Designing an antibody against a cellulose synthase PilZ domain

How does an antibody grip a surface where acidic and basic side chains lie among small hydrophobic patches and exposed backbone? Covering a polar group strips away its water, and the binder must offer something in return. This is the problem posed by the PilZ domain of putative cellulose synthase 3 from Komagataeibacter xylinus. All structures and binding effects described here are computed, not measured.

Target sequence: QTRNAPRVSVRLPVVVTDAHGRQMEGHTHDISLGGLAVGTRLATPDMVGGEVTVRYDSARDGIHVGVPARVLDARDGTLRLRWAVRDLEDERQVVSMVFG

Starting antibody Fv: VH: EVQLLESGGGLVQPGGSLRLSCAASGFTFSDYAMSWVRQAPGKGLEWVSSILPDGRKTYYADSVKGRFTISRDNSKNTLYLQMNSLRAEDTAVYYCARGGGPGGKGYYGFEVWGQGTTVTVSS VL: QAVLTQPASLSASPGASASLTCTLRSGINVGSYNIYWYQQKPGSPPQYLLRYWSDSDKQQGSGVPSRFSGSKDASANAGILLISGLQSEDEADYYCMIHHGNSAVFGGGTKLTVL

Modelled complex:
């Protein structure tokens, strides 16, 4: 849900793992409570409609669990993702990335 | 030398259960997604299930959802497939296959396969 | 409706070339997919041959001879495996595969006979 969520331009290093195990290093372009855009050189259109997990390893937060997201678009080195939050832990990580 | 070795196949009646194992060696098992792919006698290849490197995300073909459970034990370099409510159409050779890994290794492909273990579901 | 369609069989002479097709169903476009190819000989597991995205983004499997190559035919909506300089050991079943959503989807396979 993005009705009240700000979309912020923040550059966080992330690892994106698709449903097939490919791990792609990248960085966020922007983030909201509803979704995010991630720059990665390995974004390809065959990822669209699939699920990825986005993991941000902050030394400060120590968080190592990926948050699931659905791939809405994959072009020009950019993945556009919608969060698929499962539980409170996922939500807490997303909030931390947006506001942290 | 990268190797995958399946075991646990056998003859089972419809409605029964089996648990397959796949022992991995020669690579950092915990870095890679792993998959099961099966092949019915005289038929083509069918993807069954995949599990991500840390074991937290699993994916299943529609034909097995709710009946099969993929899991892994990274401390033992072993992949598992628990098969419940088995049906005649589950009869196949089951292959363990290595999926994608870090830094674009595997590029989503199944570059390493085991020799397979045979499951026969028959009354 | 199958996602990937391959002809059931194909024959070619030693020394000739074989062009194996992997056609995607309507509604999805070959230009948007990595096409993976596998070879399987009787009694053996499949072996990875190659992946093709484009001429500048492709991967040959370890130990796979350069006479195996991939391409795409956009007008036919198909991935292509070309095997040139056919040898008797190339007689095998060949499968294409794509990652579609969260699934891996294989074609039905083509039996290549070299005679």
């Amino acid at each position: 849900q993005t009705r009240n969520a700000p979309r912020v331009s923040v550059r966080l290093p992330v690892v994106v793992t698709d449903a097939h195990g490919r791990q792609m290093e990248g960085h966020t372009h922007d983030i909201s409570l509803g979704g995010l855009a991630v720059g990665t050189r390995l974004a390809t259109p065959d990822m669209v409609g699939g699920e990825v997990t986005v993991r941000y390893d902050s030394a400060r937060d120590g968080i190592h669990v990926g948050v699931p997201a659905r791939v809405l678009d994959a072009r020009d080195g950019t993945l556009r993702l919608r969060w698929a939050v499962r539980d409170l832990e996922d939500e807490r990580q997303v909030v931390s990335m947006v506001f942290g | 030398e990268v190797q995958l070795l399946e075991s646990g196949g056998g003859l089972v009646q419809p409605g029964g259960s089996l648990r397959l194992s796949c022992a991995a060696s020669g690579f950092t098992f915990s870095d890679y997604a792993m998959s099961w792919v099966r092949q019915a006698p005289g038929k083509g290849l069918e993807w069954v299930s995949s599990i991500l490197p840390d074991g937290r995300k699993t994916y299943y073909a529609d034909s097995v959802k709710g009946r099969f459970t993929i899991s892994r034990d990274n401390s033992k370099n072993t992949l598992y497939l628990q098969m419940n409510s088995l049906r005649a159409e589950d009869t196949a050779v089951y292959y363990c296959a290595r999926g994608g890994g870090p830094g674009g290794k595997g590029y989503y492909g199944f570059e390493v396969w085991g020799q397979g273990t045979t499951v026969t579901v028959s009354s | 409706q199958a996602v990937l369609t391959q002809p059931a069989s194909l024959s070619a002479s030693p020394g000739a070339s074989a062009s194996l097709t992997c056609t995607l169903r309507s509604g999805i476009n070959v230009g948007s997919y990595n096409i993976y190819w596998y070879q399987q000989k009787p009694g053996s597991p499949p072996q990875y041959l190659l992946r093709y995205w484009s001429d500048s983004d492709k991967q040959q499997g370890s130990g796979v001879p350069s006479r195996f190559s991939g391409s795409k035919d956009a007008s036919a909506n198909a991935g292509i495996l070309l095997i040139s300089g056919l040898q008797s050991e190339d007689e095998a079943d060949y499968y294409c595969m794509i990652h579609h959503g969260n699934s891996a989807v294989f074609g039905g396979g083509t039996k290549l006979t070299v005679l």

H: and L: mark heavy and light chain residues, and residues without a prefix belong to the target. Numbering is sequential along each chain. Each candidate is made from, and compared with, the best design so far, called the parent.

What happens if we combine H:Tyr59 to Ala in CDR-H2, H:Pro102 to Asn in CDR-H3 and L:Asn102 to Tyr in CDR-L3? Predicted affinity decreases sharply. In the parent, H:Tyr59 and L:Asn102 both rest against Ala19 and hydrogen bond to Glu51, while H:Pro102 only grazes Gln23. The candidate cannot be placed reliably on the target. Disrupting the Ala19 and Glu51 contacts is a plausible cause, though no single substitution can be blamed.

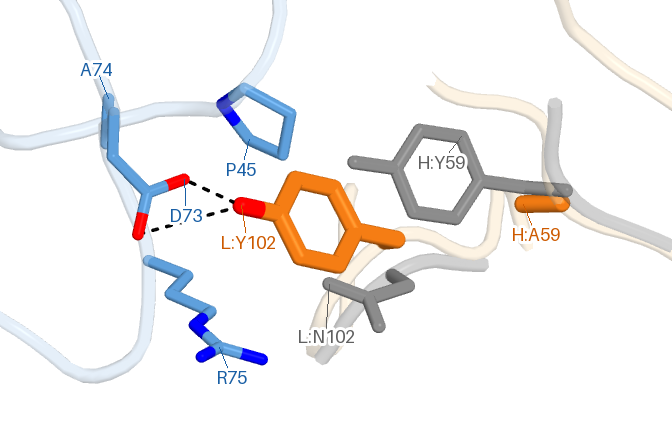
L:Asn102 to Tyr and H:Tyr59 to Ala, with the parent overlaid on the new pose, old side chains gray, new ones orange, and target Pro45, Asp73 and Arg75 blue. Only one of the repeated predictions is pictured each time, with dashes for its possible hydrogen bonds; the text follows the consensus of the predictions, so the two can differ.

What about L:His99 to Gln alone, in CDR-L3? The predicted loss is large. The histidine lies against target His20, and with glutamine no dependable binding arrangement emerges. Glutamine can still hydrogen bond but has no ring, which suggests that a flat packing surface matters here.

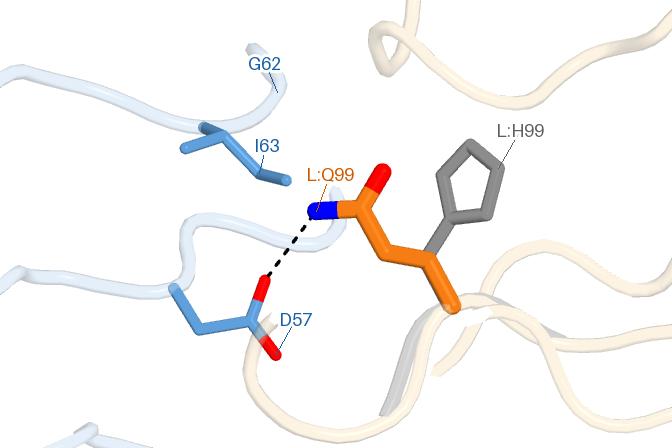
L:His99 to Gln, overlaid on the new pose with Asp57, Gly62 and Ile63.

How do H:Tyr108 to Ser in CDR-H3, L:Ser32 to Arg in CDR-L1 and L:His99 to Phe fare together? This candidate is expected to be a stronger binder and becomes the parent. L:Arg32 keeps the backbone hydrogen bond to Asp46 and adds packing against Pro45. L:Phe99 preserves a ring against His20, while H:108 has no lasting contact before or after. Although H:Leu52 loses touch with Thr17, the added packing or the more hydrophobic ring may compensate.

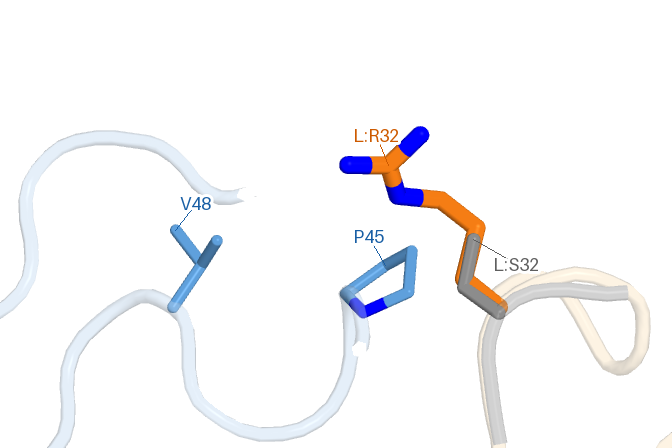
L:Ser32 to Arg, with Pro45 and Val48.

What follows from H:Gly99 to Thr, H:Gly106 to Gln, L:Ser103 to Tyr and L:Ala104 to Asn, across both CDR3 loops? A much weaker binder is expected. The original small residues skim His20 or, for H:Gly106, Arg22. Enlarging all four may crowd the site, but there is no trustworthy complex to confirm this.

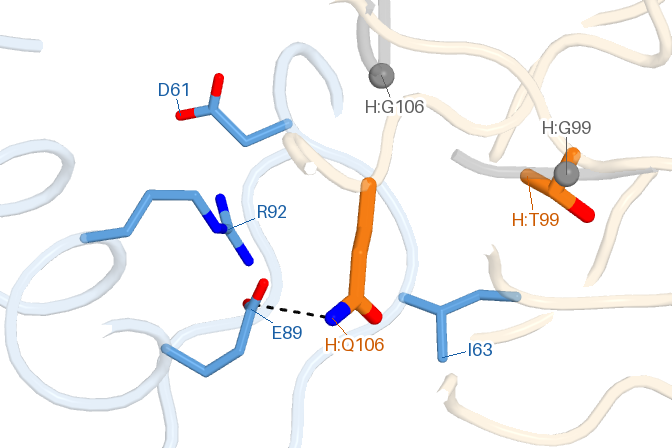
H:Gly106 to Gln and H:Gly99 to Thr, overlaid on the new pose with Asp61, Ile63, Glu89 and Arg92.

What if H:Lys57 to Asn in CDR-H2 joins H:Gly103 to Ile and H:Phe110 to Met in CDR-H3? Predicted affinity decreases greatly. H:57 trades its salt bridge to Glu51 for contact with Thr53 and a hydrogen bond to Arg86. H:Ile103 covers Val15 and Gln23 through Glu25, and H:110 still has no steady target contact. Backbone hydrogen bonds from H:Gly101 to Gly21 and from L:Asn34 to Asp46 disappear, so the polar losses may outweigh the new contacts.

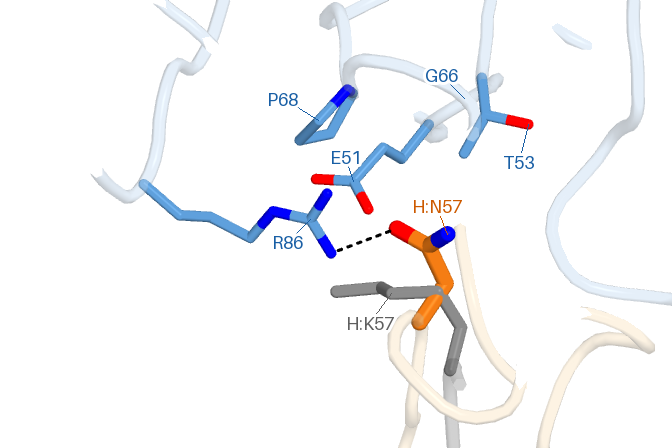
H:Lys57 to Asn, with Glu51, Thr53 and Arg86.

How does the site respond to L:Asn34 to Glu in CDR-L1? Predicted affinity probably decreases. Asparagine hydrogen bonds to Asp46, whereas glutamate pairs with Arg22 and Arg41 in a shifted pose. H:Trp47 and H:Ser50 now reach His20, but hydrogen bonds to Gly21, Gln23 and Glu51 are lost. The salt bridges may not repay that cost.

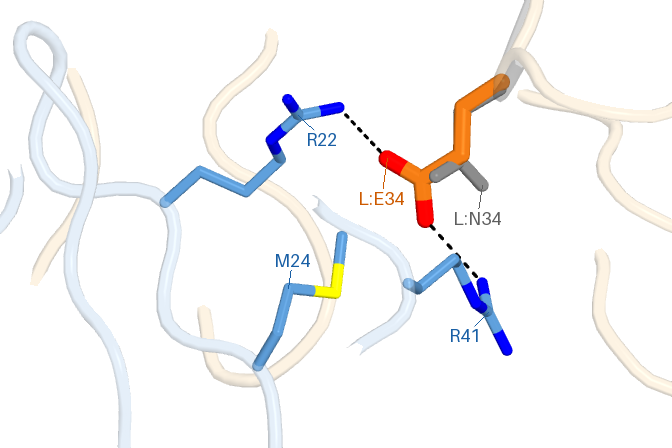
L:Asn34 to Glu, overlaid on the new pose with Arg22, Met24 and Arg41.

What does H:Gly106 to Gln do by itself? The result is a probable predicted loss. Where glycine hardly meets Arg22, glutamine lies against both Arg22 and Leu42. These added contacts do not explain the outcome.

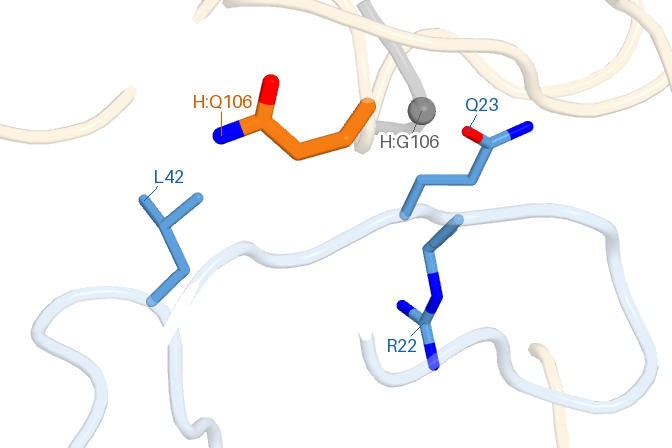
H:Gly106 to Gln, with Arg22, Gln23 and Leu42.

What about H:Leu52 to Ser in CDR-H2, H:Gly100 to Trp and H:Gly106 to Ser in CDR-H3, and L:Phe99 to His? A large predicted loss follows, with no convincing pose. In the parent, H:Leu52 touches Ala19, L:Phe99 touches His20, and H:Gly100 bonds to His20 backbone to backbone. Tryptophan might obstruct that close approach, although its effect is not isolated.

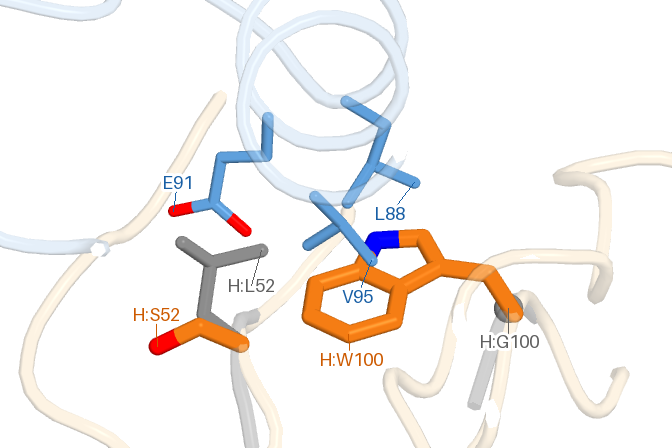
H:Gly100 to Trp and H:Leu52 to Ser, overlaid on the new pose with Leu88, Glu91 and Val95.

How does H:Lys57 to Tyr compare with the parent? It is expected to be a far weaker binder. Tyrosine cannot reproduce the salt bridge to Glu51, and the antibody's placement becomes uncertain. Both the missing charge and the bulky ring could contribute.

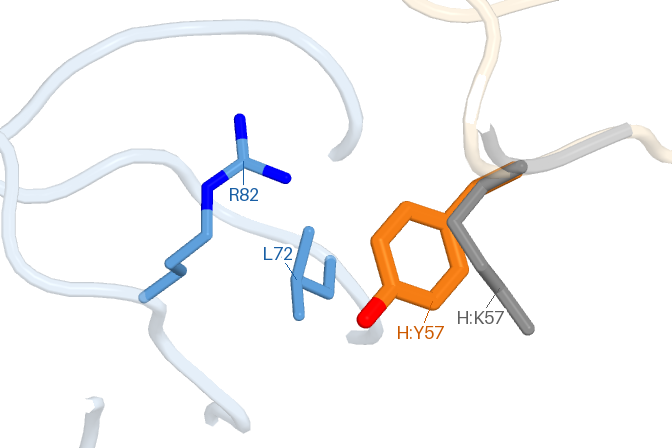
H:Lys57 to Tyr, overlaid on the new pose with Leu72 and Arg82.

What happens when H:Lys57 to Asn, H:Gly103 to Ile and L:Asn34 to Glu come together with H:Gly99 to Ala? Predicted affinity increases, and all four are carried forward. H:Asn57 replaces the salt bridge with hydrogen bonds to both Glu51 and Arg86, as suits an amide that can donate and accept. H:Ile103 packs against Val15 and Gln23, while H:Ala99, like glycine, only brushes His20. L:Glu34 leaves Asp46 for Arg22 and Arg41, and the pose shifts, bringing H:Trp47 and H:Ser50 onto His20. Hydrogen bonds to Gly21 and Gln23 are lost, as is the packing of L:Arg32 against Pro45. Three of these substitutions appear in earlier predicted losses, so their value seems to depend on their companions, perhaps through the shifted pose.

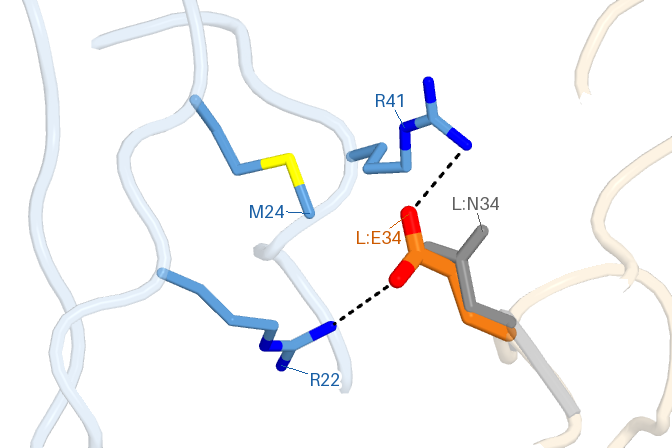
L:Asn34 to Glu in this combination, overlaid on the new pose with Arg22, Met24 and Arg41.

What is the effect of H:Lys105 to Ser in CDR-H3? A weaker binder is expected. Neither residue holds a contact with the target, so the effect is likely indirect. Contacts with His64 and Thr17 appear, but H:Asn57 loses Glu51, H:Ile103 loses Gln23 and H:Pro53 loses Val65.

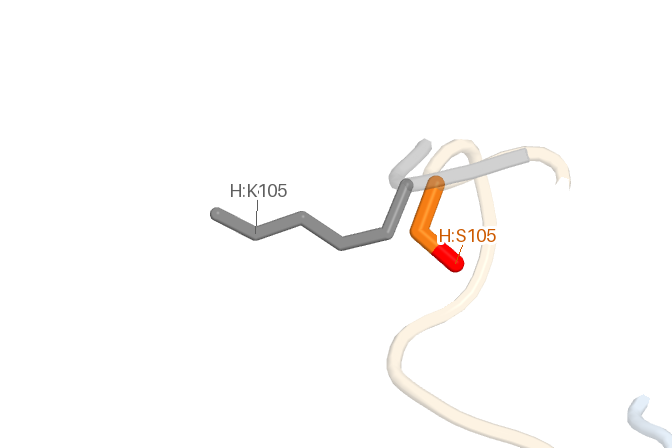
H:Lys105 to Ser, with no target residue near enough to draw.

What comes of H:Asp31 to Tyr in CDR-H1, together with H:Ile103 to Thr, L:Arg32 to Ser and L:Phe99 to His? Predicted affinity decreases steeply, and the antibody sits differently. H:31 moves from grazing Ile63 to packing against Ala59 and Gly62, while H:103 exchanges Val15 and Gln23 for a backbone hydrogen bond to target Asp57. L:32 loses its hydrogen bond to the Ala43 backbone, and L:99 keeps Arg22 but leaves His20. The new contacts apparently cannot replace the old ones.

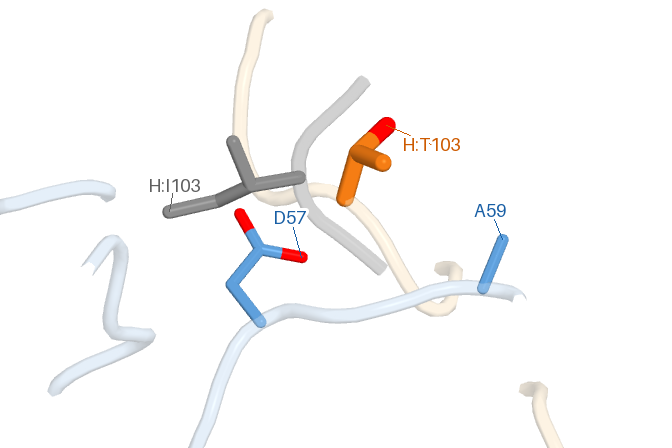
H:Ile103 to Thr, overlaid on the new pose with Asp57 and Ala59.

How does H:Tyr107 to Asp in CDR-H3 fare? It brings a predicted gain and gives the new parent. Neither side chain contacts the target steadily in this pose, but a close approach between two positive charges, L:Arg51 and target Arg41, disappears. Relief of that repulsion, or longer-range attraction to the target's arginines, may be the reason.

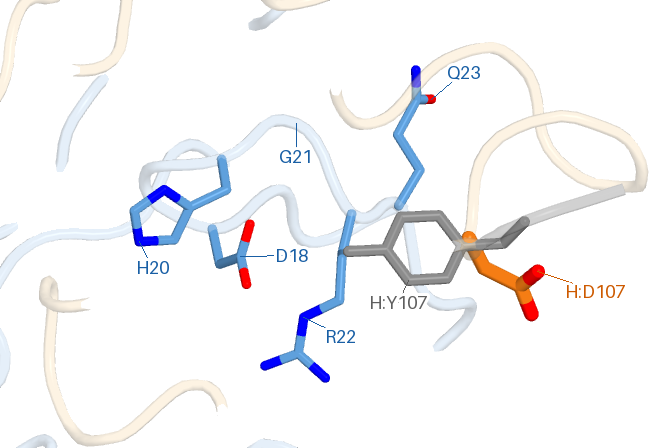
H:Tyr107 to Asp, with Asp18, His20, Arg22 and Gln23.

What about L:Asn102 to Ser in CDR-L3? Predicted affinity decreases. Serine keeps the backbone hydrogen bond to His20 but gives up packing against Ala19 and Gly50 and the bond to the Glu51 backbone. It seems too short for the job, and new contacts elsewhere, including a salt bridge from H:Arg56 to Glu89, do not make up the difference.

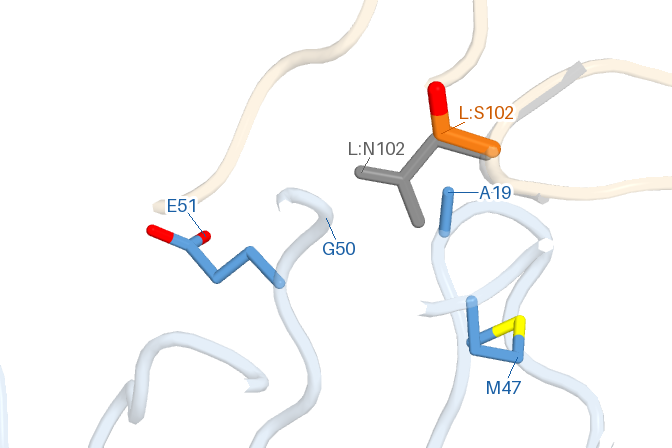
L:Asn102 to Ser, with Ala19, Gly50 and Glu51.

What if H:Leu52 to Asn accompanies L:His100 to Leu and L:Gly101 to Glu in CDR-L3? The predicted loss is large, and no reliable complex forms. In the parent, H:Leu52 lies against Ala19 and Val65, while L:His100 and the L:Gly101 backbone engage Asp46. An amide on that hydrophobic patch or a carboxylate beside Asp46 could be responsible.

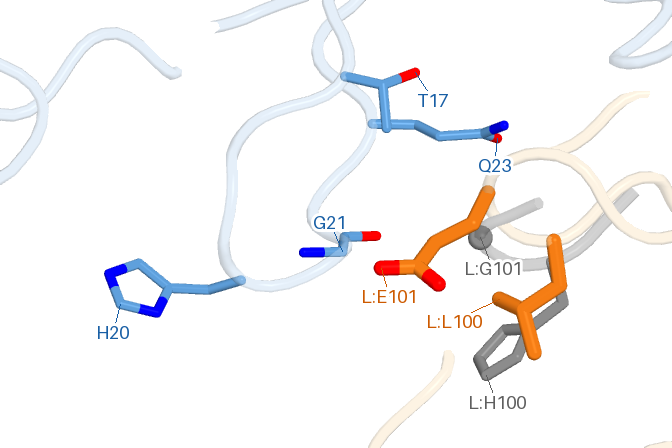
L:Gly101 to Glu and L:His100 to Leu, overlaid on the new pose with Thr17, His20, Gly21 and Gln23.

What does L:His100 to Leu do alone? Predicted affinity is essentially unchanged, and the parent stays. Leucine rests against Asp46 as histidine does. The preceding loss therefore likely involves one or both of the other substitutions.

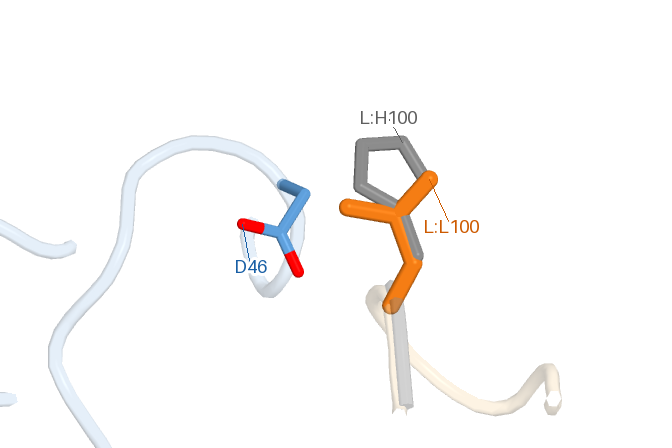
L:His100 to Leu, with Asp46.

The best design is the candidate that introduces H:Tyr107 to Asp, and it is expected to be a much stronger binder than the start. It also carries H:Lys57 to Asn, H:Gly99 to Ala, H:Gly103 to Ile, H:Tyr108 to Ser, L:Ser32 to Arg, L:Asn34 to Glu and L:His99 to Phe.

Final sequence: VH: EVQLLESGGGLVQPGGSLRLSCAASGFTFSDYAMSWVRQAPGKGLEWVSSILPDGRNTYYADSVKGRFTISRDNSKNTLYLQMNSLRAEDTAVYYCARAGGPIGKGDSGFEVWGQGTTVTVSS VL: QAVLTQPASLSASPGASASLTCTLRSGINVGRYEIYWYQQKPGSPPQYLLRYWSDSDKQQGSGVPSRFSGSKDASANAGILLISGLQSEDEADYYCMIFHGNSAVFGGGTKLTVL

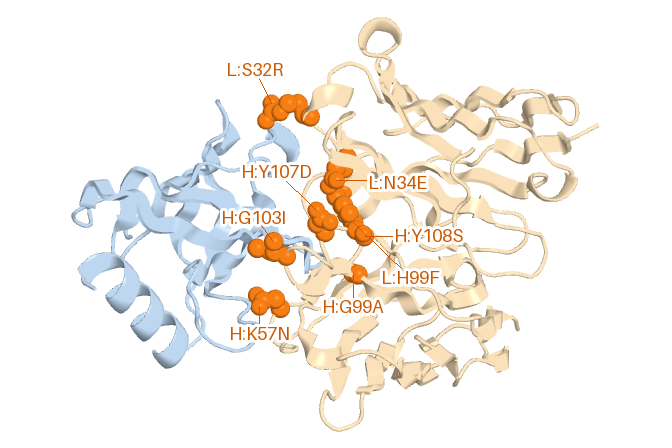
The final complex, with the target pale blue, the binder pale orange and side chains that differ from the start as orange spheres.

What, then, does this target want? The predictions favor a close fit around Ala19 and His20, with a ring at L:99, asparagine at L:102, and H:Trp47 and H:Ser50 alongside. Hydrophobic H:Leu52, aromatic H:Tyr59 and tiny H:Gly100 complete that fit, though they are tested only in combinations. Around this core, the favored design sets an amide at H:57 between Glu51 and Arg86, a hydrophobic side chain at H:103 against Val15, and a carboxylate at L:34 against Arg22. These three are best treated as a set, together with H:Ala99.

The predictions also favor aspartate at H:107 and lysine at H:105 despite their lack of steady target contacts, while L:100 accepts histidine or leucine. They argue against tyrosine at H:57, glutamine at L:99 and serine at L:102, and more tentatively against bulky replacements for the small loop residues near His20 and Arg22.